Side-chain changes in a nanobody against a Kitasatospora DUF35 domain-containing protein

Target sequence: MNQTLAAAPAEAETVLRYRQCRWCSSPTEHFRLLCPVCGSTDMVEQSSAGFGVVRRVGAVVRSEVLEHRIRQSCAITLDEGLTIPAVVTASRYEVVPIGTRVRLHAASGEQETAEFRLA

Starting nanobody (VHH) sequence: QVQLQESGGGLVQPGGSLRLSCAASGSTISTYVMGWYRQDPGKGRELVALINPKGKTNYAGSVKGRFTISRDNAKNTVYLEMSSLKPEDTAVYYCNARRLDPDGILLDFWGQGTQVTVSS

Structure prediction before any mutation:
């Protein structure tokens, strides 16, 4: 209790943000100013729980610097209903087919694609 | 793919009432945001009223209190009850259905329009 008198910095969590229309509940990318469905400007920032499923699988790119990890471009449908481009990082022995349950490992910042791992 | 067909337009005197209907086919509208828009010749379409899947409504300020949007999902139909009509309500009225698909692509369907004329 004592050291929290000032606005203490909370430990930053990996958080994926999106916007949700307060009127129609449609989720959308966090950069949109208007709801694409109803045109409302009454948009609220939301934090995704960071869980989703692989909806589409793209190119496989291996990281060869330090590990036997495989990076794979994917489209992830978040539990909140928004499909986003992402990268799934798994070990070289793991399979990441469509429908695989994934969990956010690192949120995108500065135009970087969000990274997910097997849940 | 949703096909929308408006009906119920016509000529009415100021202060009169009309009921527009929008019959949908091809898919159920229960998950769509439904709307009525109107357009004068040479102008852009103006929002009149919206109704979301849960029945919540929103109206343009110029029609609030005079117009009522409603939906009947069992009949796959949306209505616009118009009362206290004014000459400035004269326009072609369009029904619209919108939602996002799971990939975030906007599904956006329009009807052909129905003319409403409020004569002075």
């Amino acid at each position: 209790m004592n050291q929290t008198l000032a606005a203490a910095p909370a430990e930053a969590e990996t958080v994926l943000r999106y916007r949700q229309c307060r009127w129609c509940s449609s989720p959308t990318e966090h950069f949109r100013l208007l709801c694409p469905v109803c045109g409302s400007t009454d948009m609220v920032e939301q934090s995704s729980a960071g869980f989703g499923v692989v909806r589409r699988v793209g190119a496989v790119v291996r990281s060869e610097v330090l590990e036997h990890r495989i990076r794979q471009s994917c489209a992830i449908t978040l539990d909140e209903g928004l499909t986003i481009p992402a990268v799934v990082t798994a070990s070289r022995y793991e399979v990441v087919p469509i429908g695989t349950r994934v969990r956010l490992h690192a949120a995108s910042g500065e135009q970087e694609t969000a990274e997910f791992r097997l849940a | 793919q949703v096909q929308l067909q408006e009906s119920g337009g016509g000529l009415v005197q100021p202060g009169g009432s009309l009921r527009l209907s929008c019959a949908a086919s091809g898919s159920t509208i229960s998950t769509y945001v439904m709307g009525w828009y109107r357009q004068d010749p040479g102008k852009g379409r103006e929002l009149v009223a919206l109704i979301n899947p849960k029945g919540k409504t929103n109206y343009a300020g110029s029609v609030k209190g005079r117009f009522t949007i409603s939906r009947d999902n069992a009949k796959n139909t949306v209505y616009l009850e118009m009362s206290s009509l004014k000459p400035e309500d004269t326009a072609v009225y369009y029904c619209n259905a919108r939602r996002l698909d799971p990939d975030g692509i906007l599904l956006d369907f329009w009807g052909q329009g129905t003319q409403v004329t409020v004569s002075s």

The site combined target loops, including Trp23 and the stretch from Arg32 to Thr41, with strands carrying Pro27, Arg55, Arg56 and Thr83. At the start, the binder's CDR2 gathered around target Trp23, while CDR3 covered target Pro36 and Val37 and reached the strands. Numbering runs sequentially along each chain, without an antibody scheme. All structures and binding effects here came from computational prediction, and none from experiment. The starting nanobody was the first working design.

Given L50I and N52D in CDR2, the first design was expected to fall short of the working design in binding. Binder Leu50 had rested against target Trp23 and Cys38, and Asn52 had hydrogen-bonded to the Trp23 backbone. Aspartate lacks asparagine's donor group, a possible cause, but the variant could not be placed reliably.

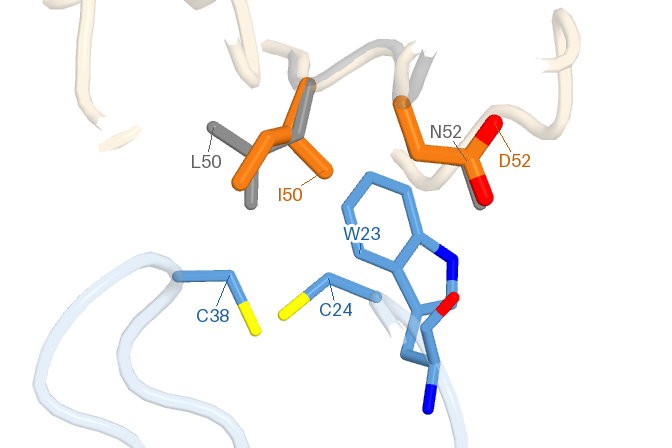
L50I and N52D, laid onto the earlier pose near target Trp23, Cys24 and Cys38, with old side chains gray, new ones orange and target residues blue. Here and below, any dashes link polar atoms that lie close in one sampled model; the discussion ignores those that don't recur across predictions.

D103N and L106E in CDR3 presumably made the binder far inferior to the working design. Binder Asp103 had formed salt bridges with target Arg55 and Arg56, and Leu106 had touched target Val37. No dependable pose emerged, but losing the charge pairing and putting a carboxylate beside valine could both have hurt.

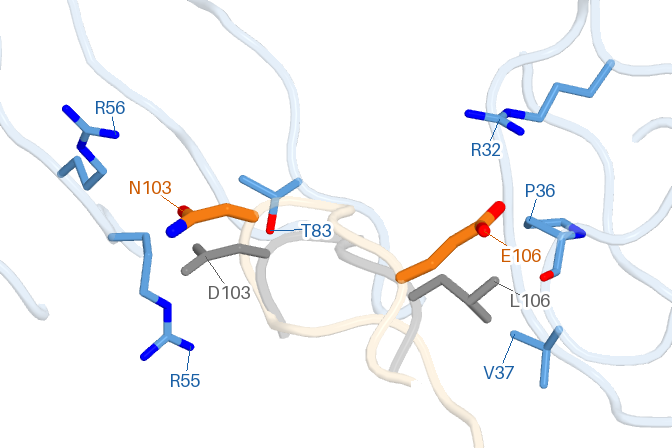
D103N and L106E with target Val37, Arg55 and Arg56.

With I51V and L106I, predicted affinity was about the same as the working design's. Binder position 51 only grazed target Trp23 either way. Ile106 lay against target Pro36 instead of Val37, and binder Arg98 gained a hydrogen bond to the Val37 backbone. One nonpolar contact had apparently replaced another, and neither change was kept.

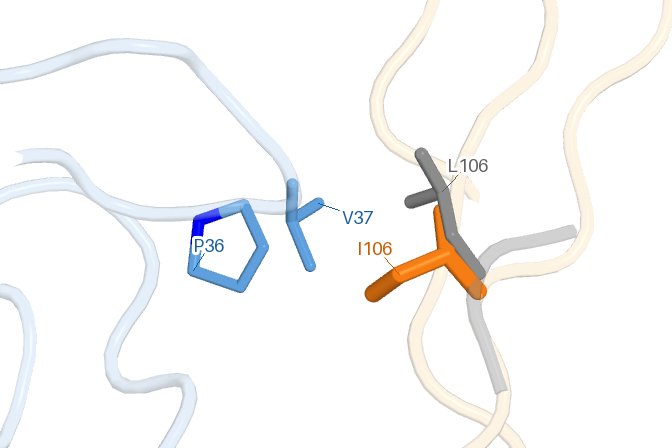
L106I beside target Pro36 and Val37.

Following N52V and K56W, the binder was predicted to hold the target less tightly. Both original CDR2 residues had leaned on target Trp23. Valine cannot make Asn52's side-chain hydrogen bond, and tryptophan may have crowded the spot, although the new arrangement was uncertain.

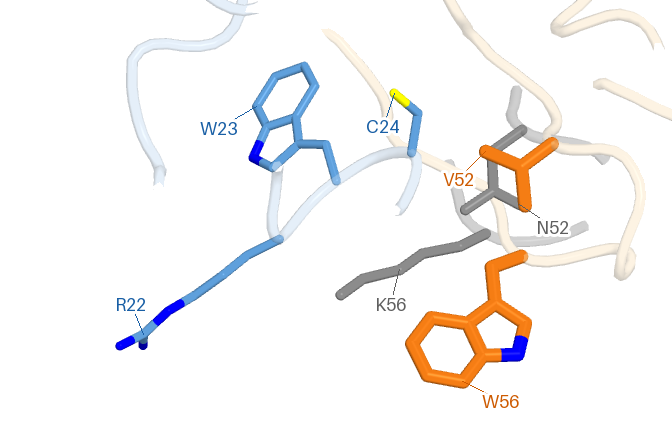
N52V and K56W near target Arg22, Trp23 and Cys24.

Given V33M and D103A, the design was expected to bind less well than the working design. Binder Val33, in CDR1, had fitted against target Trp23 and Val37. Methionine is longer, and alanine removed Asp103's charge opposite the target arginines. With no trustworthy pose, either could have been responsible.

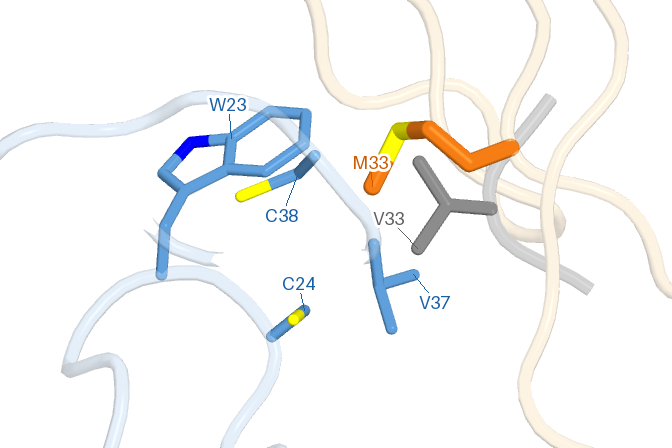
V33M among target Trp23, Cys24, Val37 and Cys38.

R98K and L100W presumably left the binder inferior in affinity. Binder Arg98 had touched target Val37, and Leu100 had covered Pro36 and Val37. Lysine kept the charge, while tryptophan added bulk that may not have fitted, though the modelled complex was too doubtful to tell.

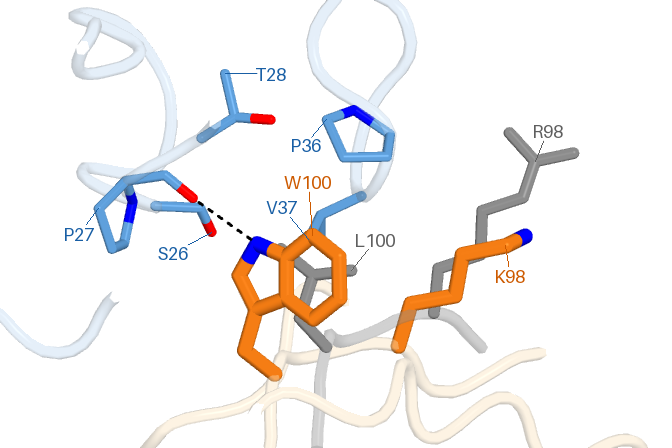
R98K and L100W near target Pro27, Pro36 and Val37.

The design with L50F and L106I seemed, in the model, to have lower affinity, and it found no clear placement. Since L106I had been tolerated earlier, suspicion fell on binder Phe50, perhaps too large for leucine's place against target Trp23 and Cys38.

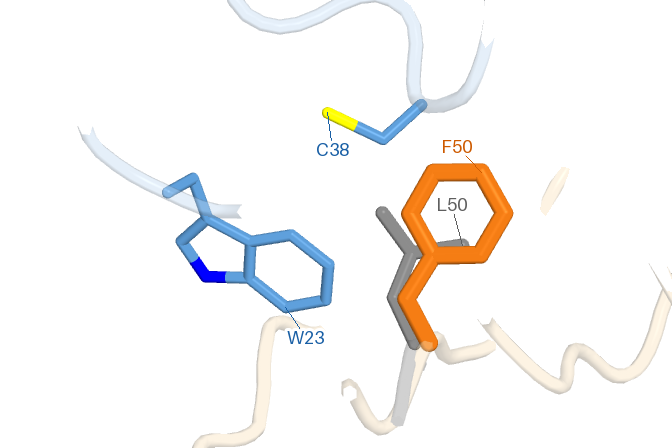
L50F beside target Trp23 and Cys38.

Following L50F and N52Q, binding was predicted to be much looser. The new contacts were unresolved. Glutamine kept binder Asn52's amide but extended it, which may have spoiled the hydrogen bond to the target Trp23 backbone on top of any crowding from phenylalanine.

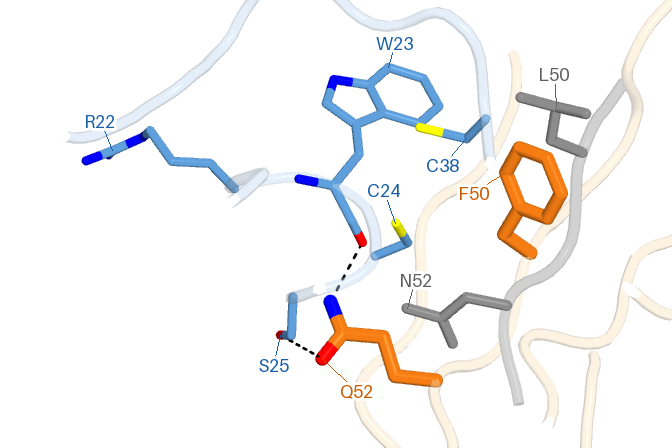
L50F and N52Q around target Trp23, Cys24 and Cys38.

Given K56R and N58H in CDR2, the design was expected to surpass the working design in binding. Both positions still pressed on target Trp23, and binder Arg56 added a hydrogen bond to the backbone of target Arg22. Arginine's extra donors and histidine's flat ring plausibly suited this aromatic loop. Both changes entered the working design.

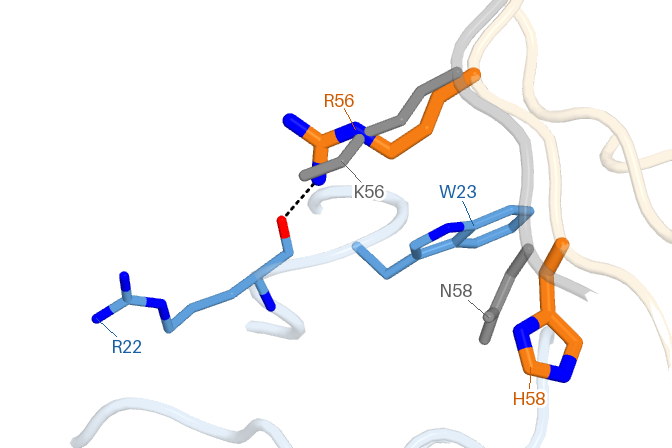
K56R and N58H with target Arg22 and Trp23.

R99K and G104F in CDR3 presumably made the binder inferior to this working design. Binder Arg99 and Gly104 had only brushed target Val37 and Thr83, respectively, so lost contacts explained little. The pose became uncertain, perhaps because the loop needed glycine's flexibility or small size.

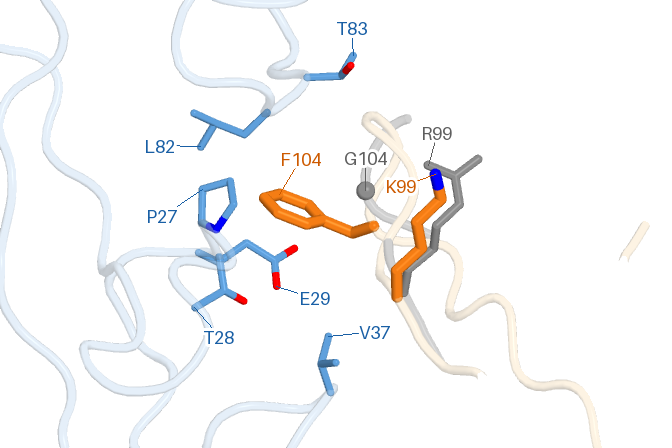
R99K and G104F near target Val37, Leu82 and Thr83.

With R98V and P102L, predicted affinity was far lower, and no convincing complex formed. Binder Arg98 had met target Val37, while Pro102 had lain against target Arg55 and made a backbone hydrogen bond to Thr83. Replacing the rigid proline may have unsettled CDR3, though valine could have contributed.

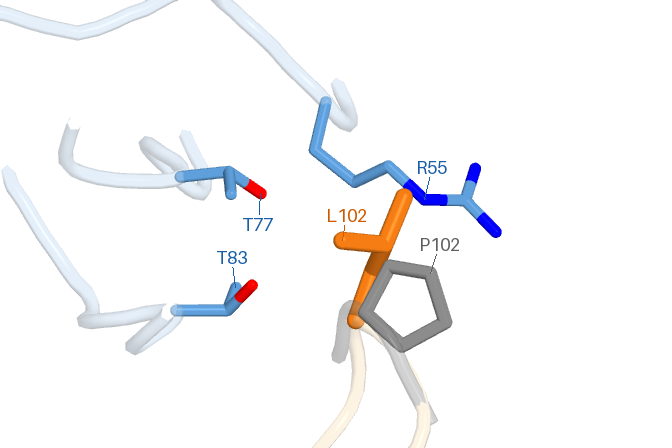
P102L near target Arg55, Thr77 and Thr83.

Following I105F and L107E, the binder was predicted to hold the target more tightly. Neither CDR3 position had made steady contact. Phe105 now reached target Arg56, a reasonable partner for an aromatic ring, while Glu107 stayed clear. Binder Leu100 picked up target Pro27, and Asp103 took over the backbone hydrogen bond to target Thr83 from Pro102 while losing its salt bridge to target Arg56. Both changes were carried forward.

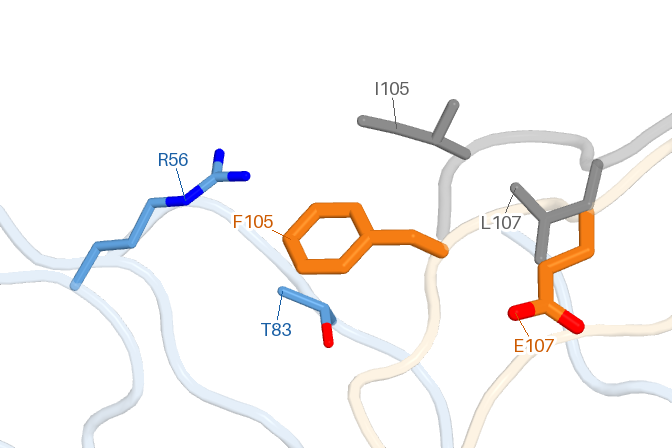
I105F and L107E with target Arg56 and Thr83.

Given H58N and F105L, the design was expected to fall short of the working design in binding. Binder Asn58 still touched target Trp23, as histidine had, but Leu105 lost hold of target Arg56. This suggested that the ring at 105 mattered, although the reversion at 58 may have shared the cost.

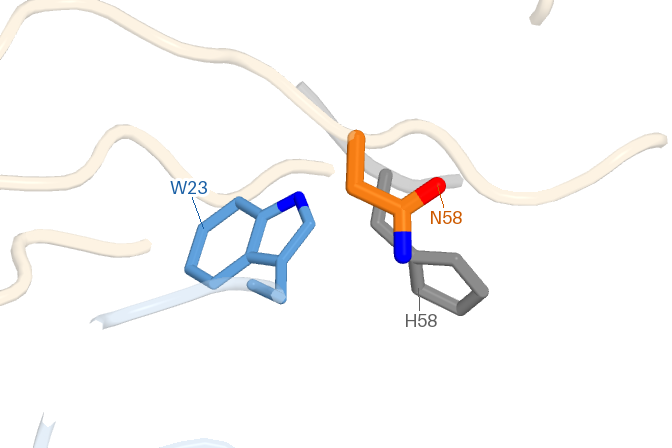
H58N beside target Trp23.

R98G and L100E presumably made the binder far inferior in affinity. Glycine removed the side chain that had met target Val37, and glutamate put a charge where binder Leu100 had touched target Pro27 and Val37. That nonpolar patch probably suited neither, but the variant's position could not be established.

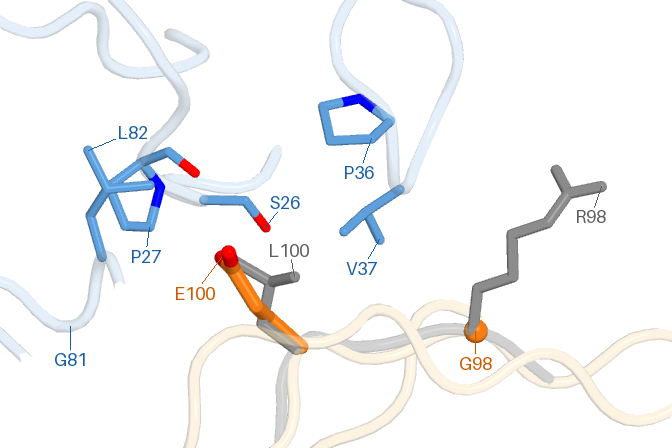
R98G and L100E, laid onto the earlier pose near target Pro27, Pro36 and Val37.

With T57V and F105Y, modelled affinity was essentially unchanged. Binder position 57 remained at the fringe of target Trp23. Tyr105 hydrogen-bonded to target Arg56 where phenylalanine had packed against it, so either ring seemed serviceable. The working design stayed as it was.

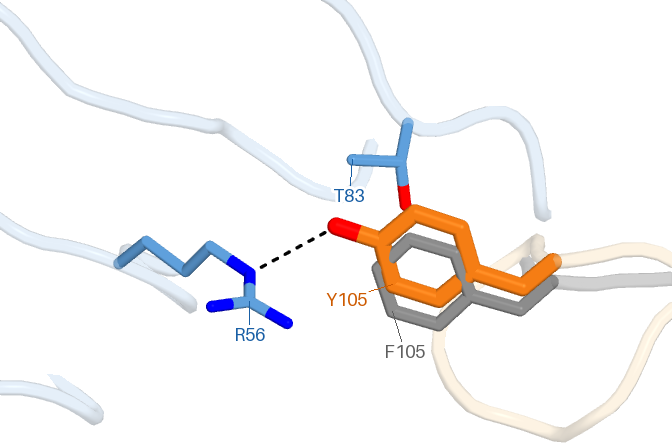
F105Y with target Arg56 and Thr83.

Following V33I and L50R, binding was predicted to be much weaker. Binder Val33 had nestled among target Trp23, Cys24 and Val37, with Leu50 also against Trp23. Both replacements were larger and one was charged, so overfilling was plausible, though no reliable pose confirmed it.

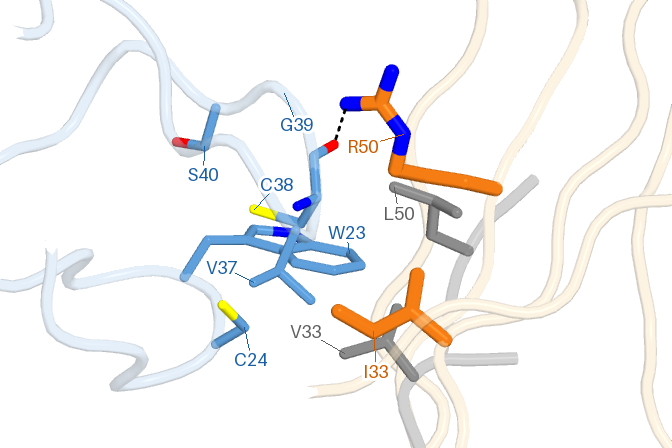
V33I and L50R near target Trp23, Cys24, Val37 and Cys38.

Given L50V and N52T, the design was expected to fall far short of the working design in binding. Binder Val50 no longer reached the target. Thr52 touched target Cys24 but gave up asparagine's packing and hydrogen bond at Trp23, and binder Val33 lost Trp23 too. The grip on tryptophan had apparently loosened with little in return.

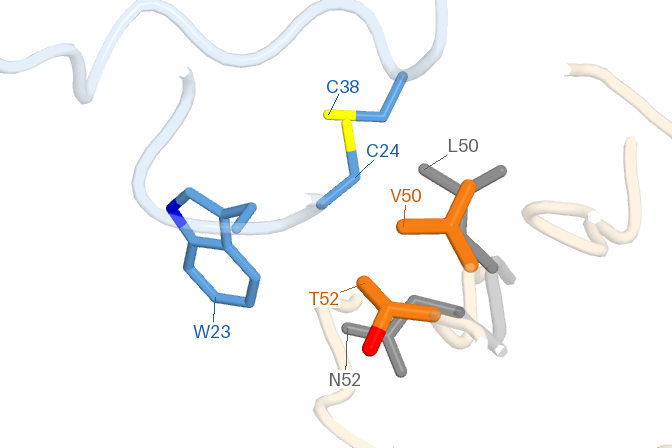
L50V and N52T with target Trp23, Cys24 and Cys38.

L50G and R98F presumably made the binder far superior in affinity, and the pose shifted. Binder Phe98 lay against target Arg32 and Pro36, where Arg98 had met Val37. Gly50 just skimmed target Leu34, and binder Val33 and Asn52 left Trp23. Val33 gained target Pro36 and Gly39, and framework Leu47 gained target Leu33. Glycine may have made room for the move, while a neutral ring probably suited target Arg32 better than another arginine would. Neither change was tried alone, and both joined the working design.

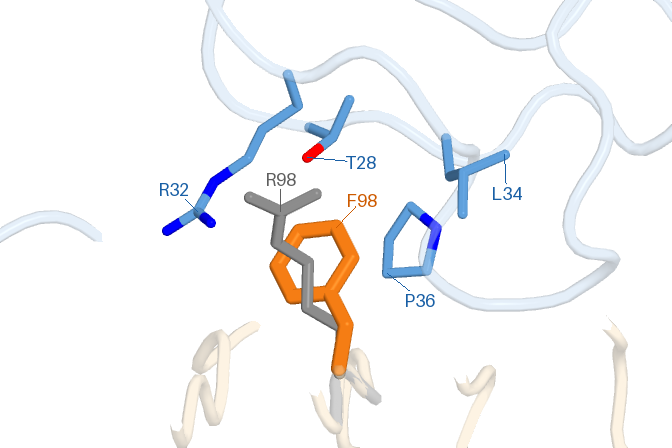
R98F near target Thr28, Arg32, Leu34 and Pro36, with the two binders superposed.

With R99L and L106E, predicted affinity was far lower. Binder position 99 stayed marginal to target Pro36. Leu106 had packed against target Glu29, Pro36 and Leu82. Glu106 gained hydrogen bonds to target Thr28 and the Glu29 backbone and a salt bridge to Arg32, but it lost Pro36 and sat near Glu29's like charge. Binder Asp108 also lost its packing on Arg32. Repulsion and the cost of burying a charge may have outweighed the new bonds.

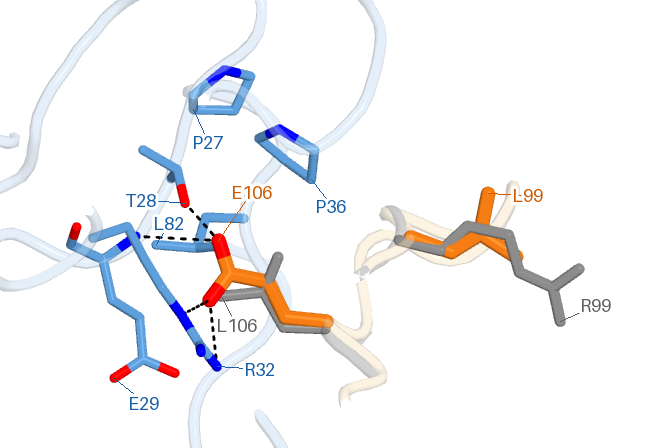
R99L and L106E near target Thr28, Glu29, Arg32, Pro36 and Leu82.

The best design overall carried L50G, K56R, N58H, R98F, I105F and L107E. It had a confidently modelled interface and was predicted to bind far better than the start.

Final sequence: QVQLQESGGGLVQPGGSLRLSCAASGSTISTYVMGWYRQDPGKGRELVAGINPKGRTHYAGSVKGRFTISRDNAKNTVYLEMSSLKPEDTAVYYCNAFRLDPDGFLEDFWGQGTQVTVSS

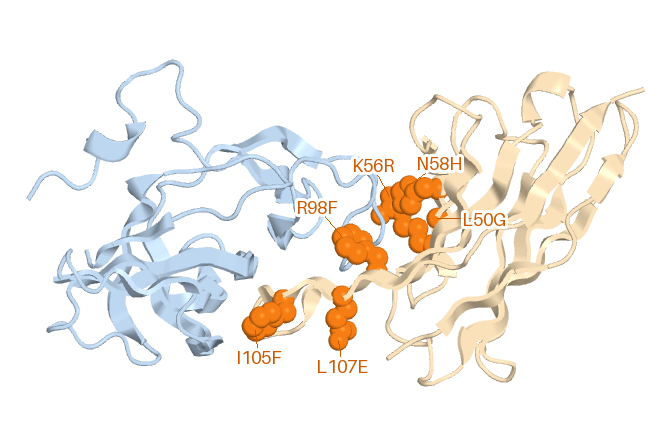
The whole final complex, with the target pale blue, the binder pale orange and side chains that differ from the start as orange spheres.

The predictions favored nonpolar cover centered on target Pro36, supplied by binder Val33, Phe98, Leu100 and Leu106, with framework Leu47 on target Leu33 and Leu34. They favored phenylalanine at binder 98 together with glycine at 50, and an aromatic ring at 105, where Phe105 met target Arg55, Arg56, Ala75 and Thr83. Polar anchors ran from the backbones of binder Asp103 and Gly104 to target Thr83, from the Leu100 backbone to that of target Pro36, from Asn52 to the target Cys38 backbone, and from Asp108 to target Arg32. Binder His58 finished against target Thr41, and the early grip on Trp23 proved dispensable in the model.

The predictions disfavored glutamate at binder 100 or 106, larger residues at 33 or 50, and replacing Asn52, Pro102, Asp103 or Gly104. These warnings came from paired changes, mostly before the pose shifted, so each was tentative for any single position.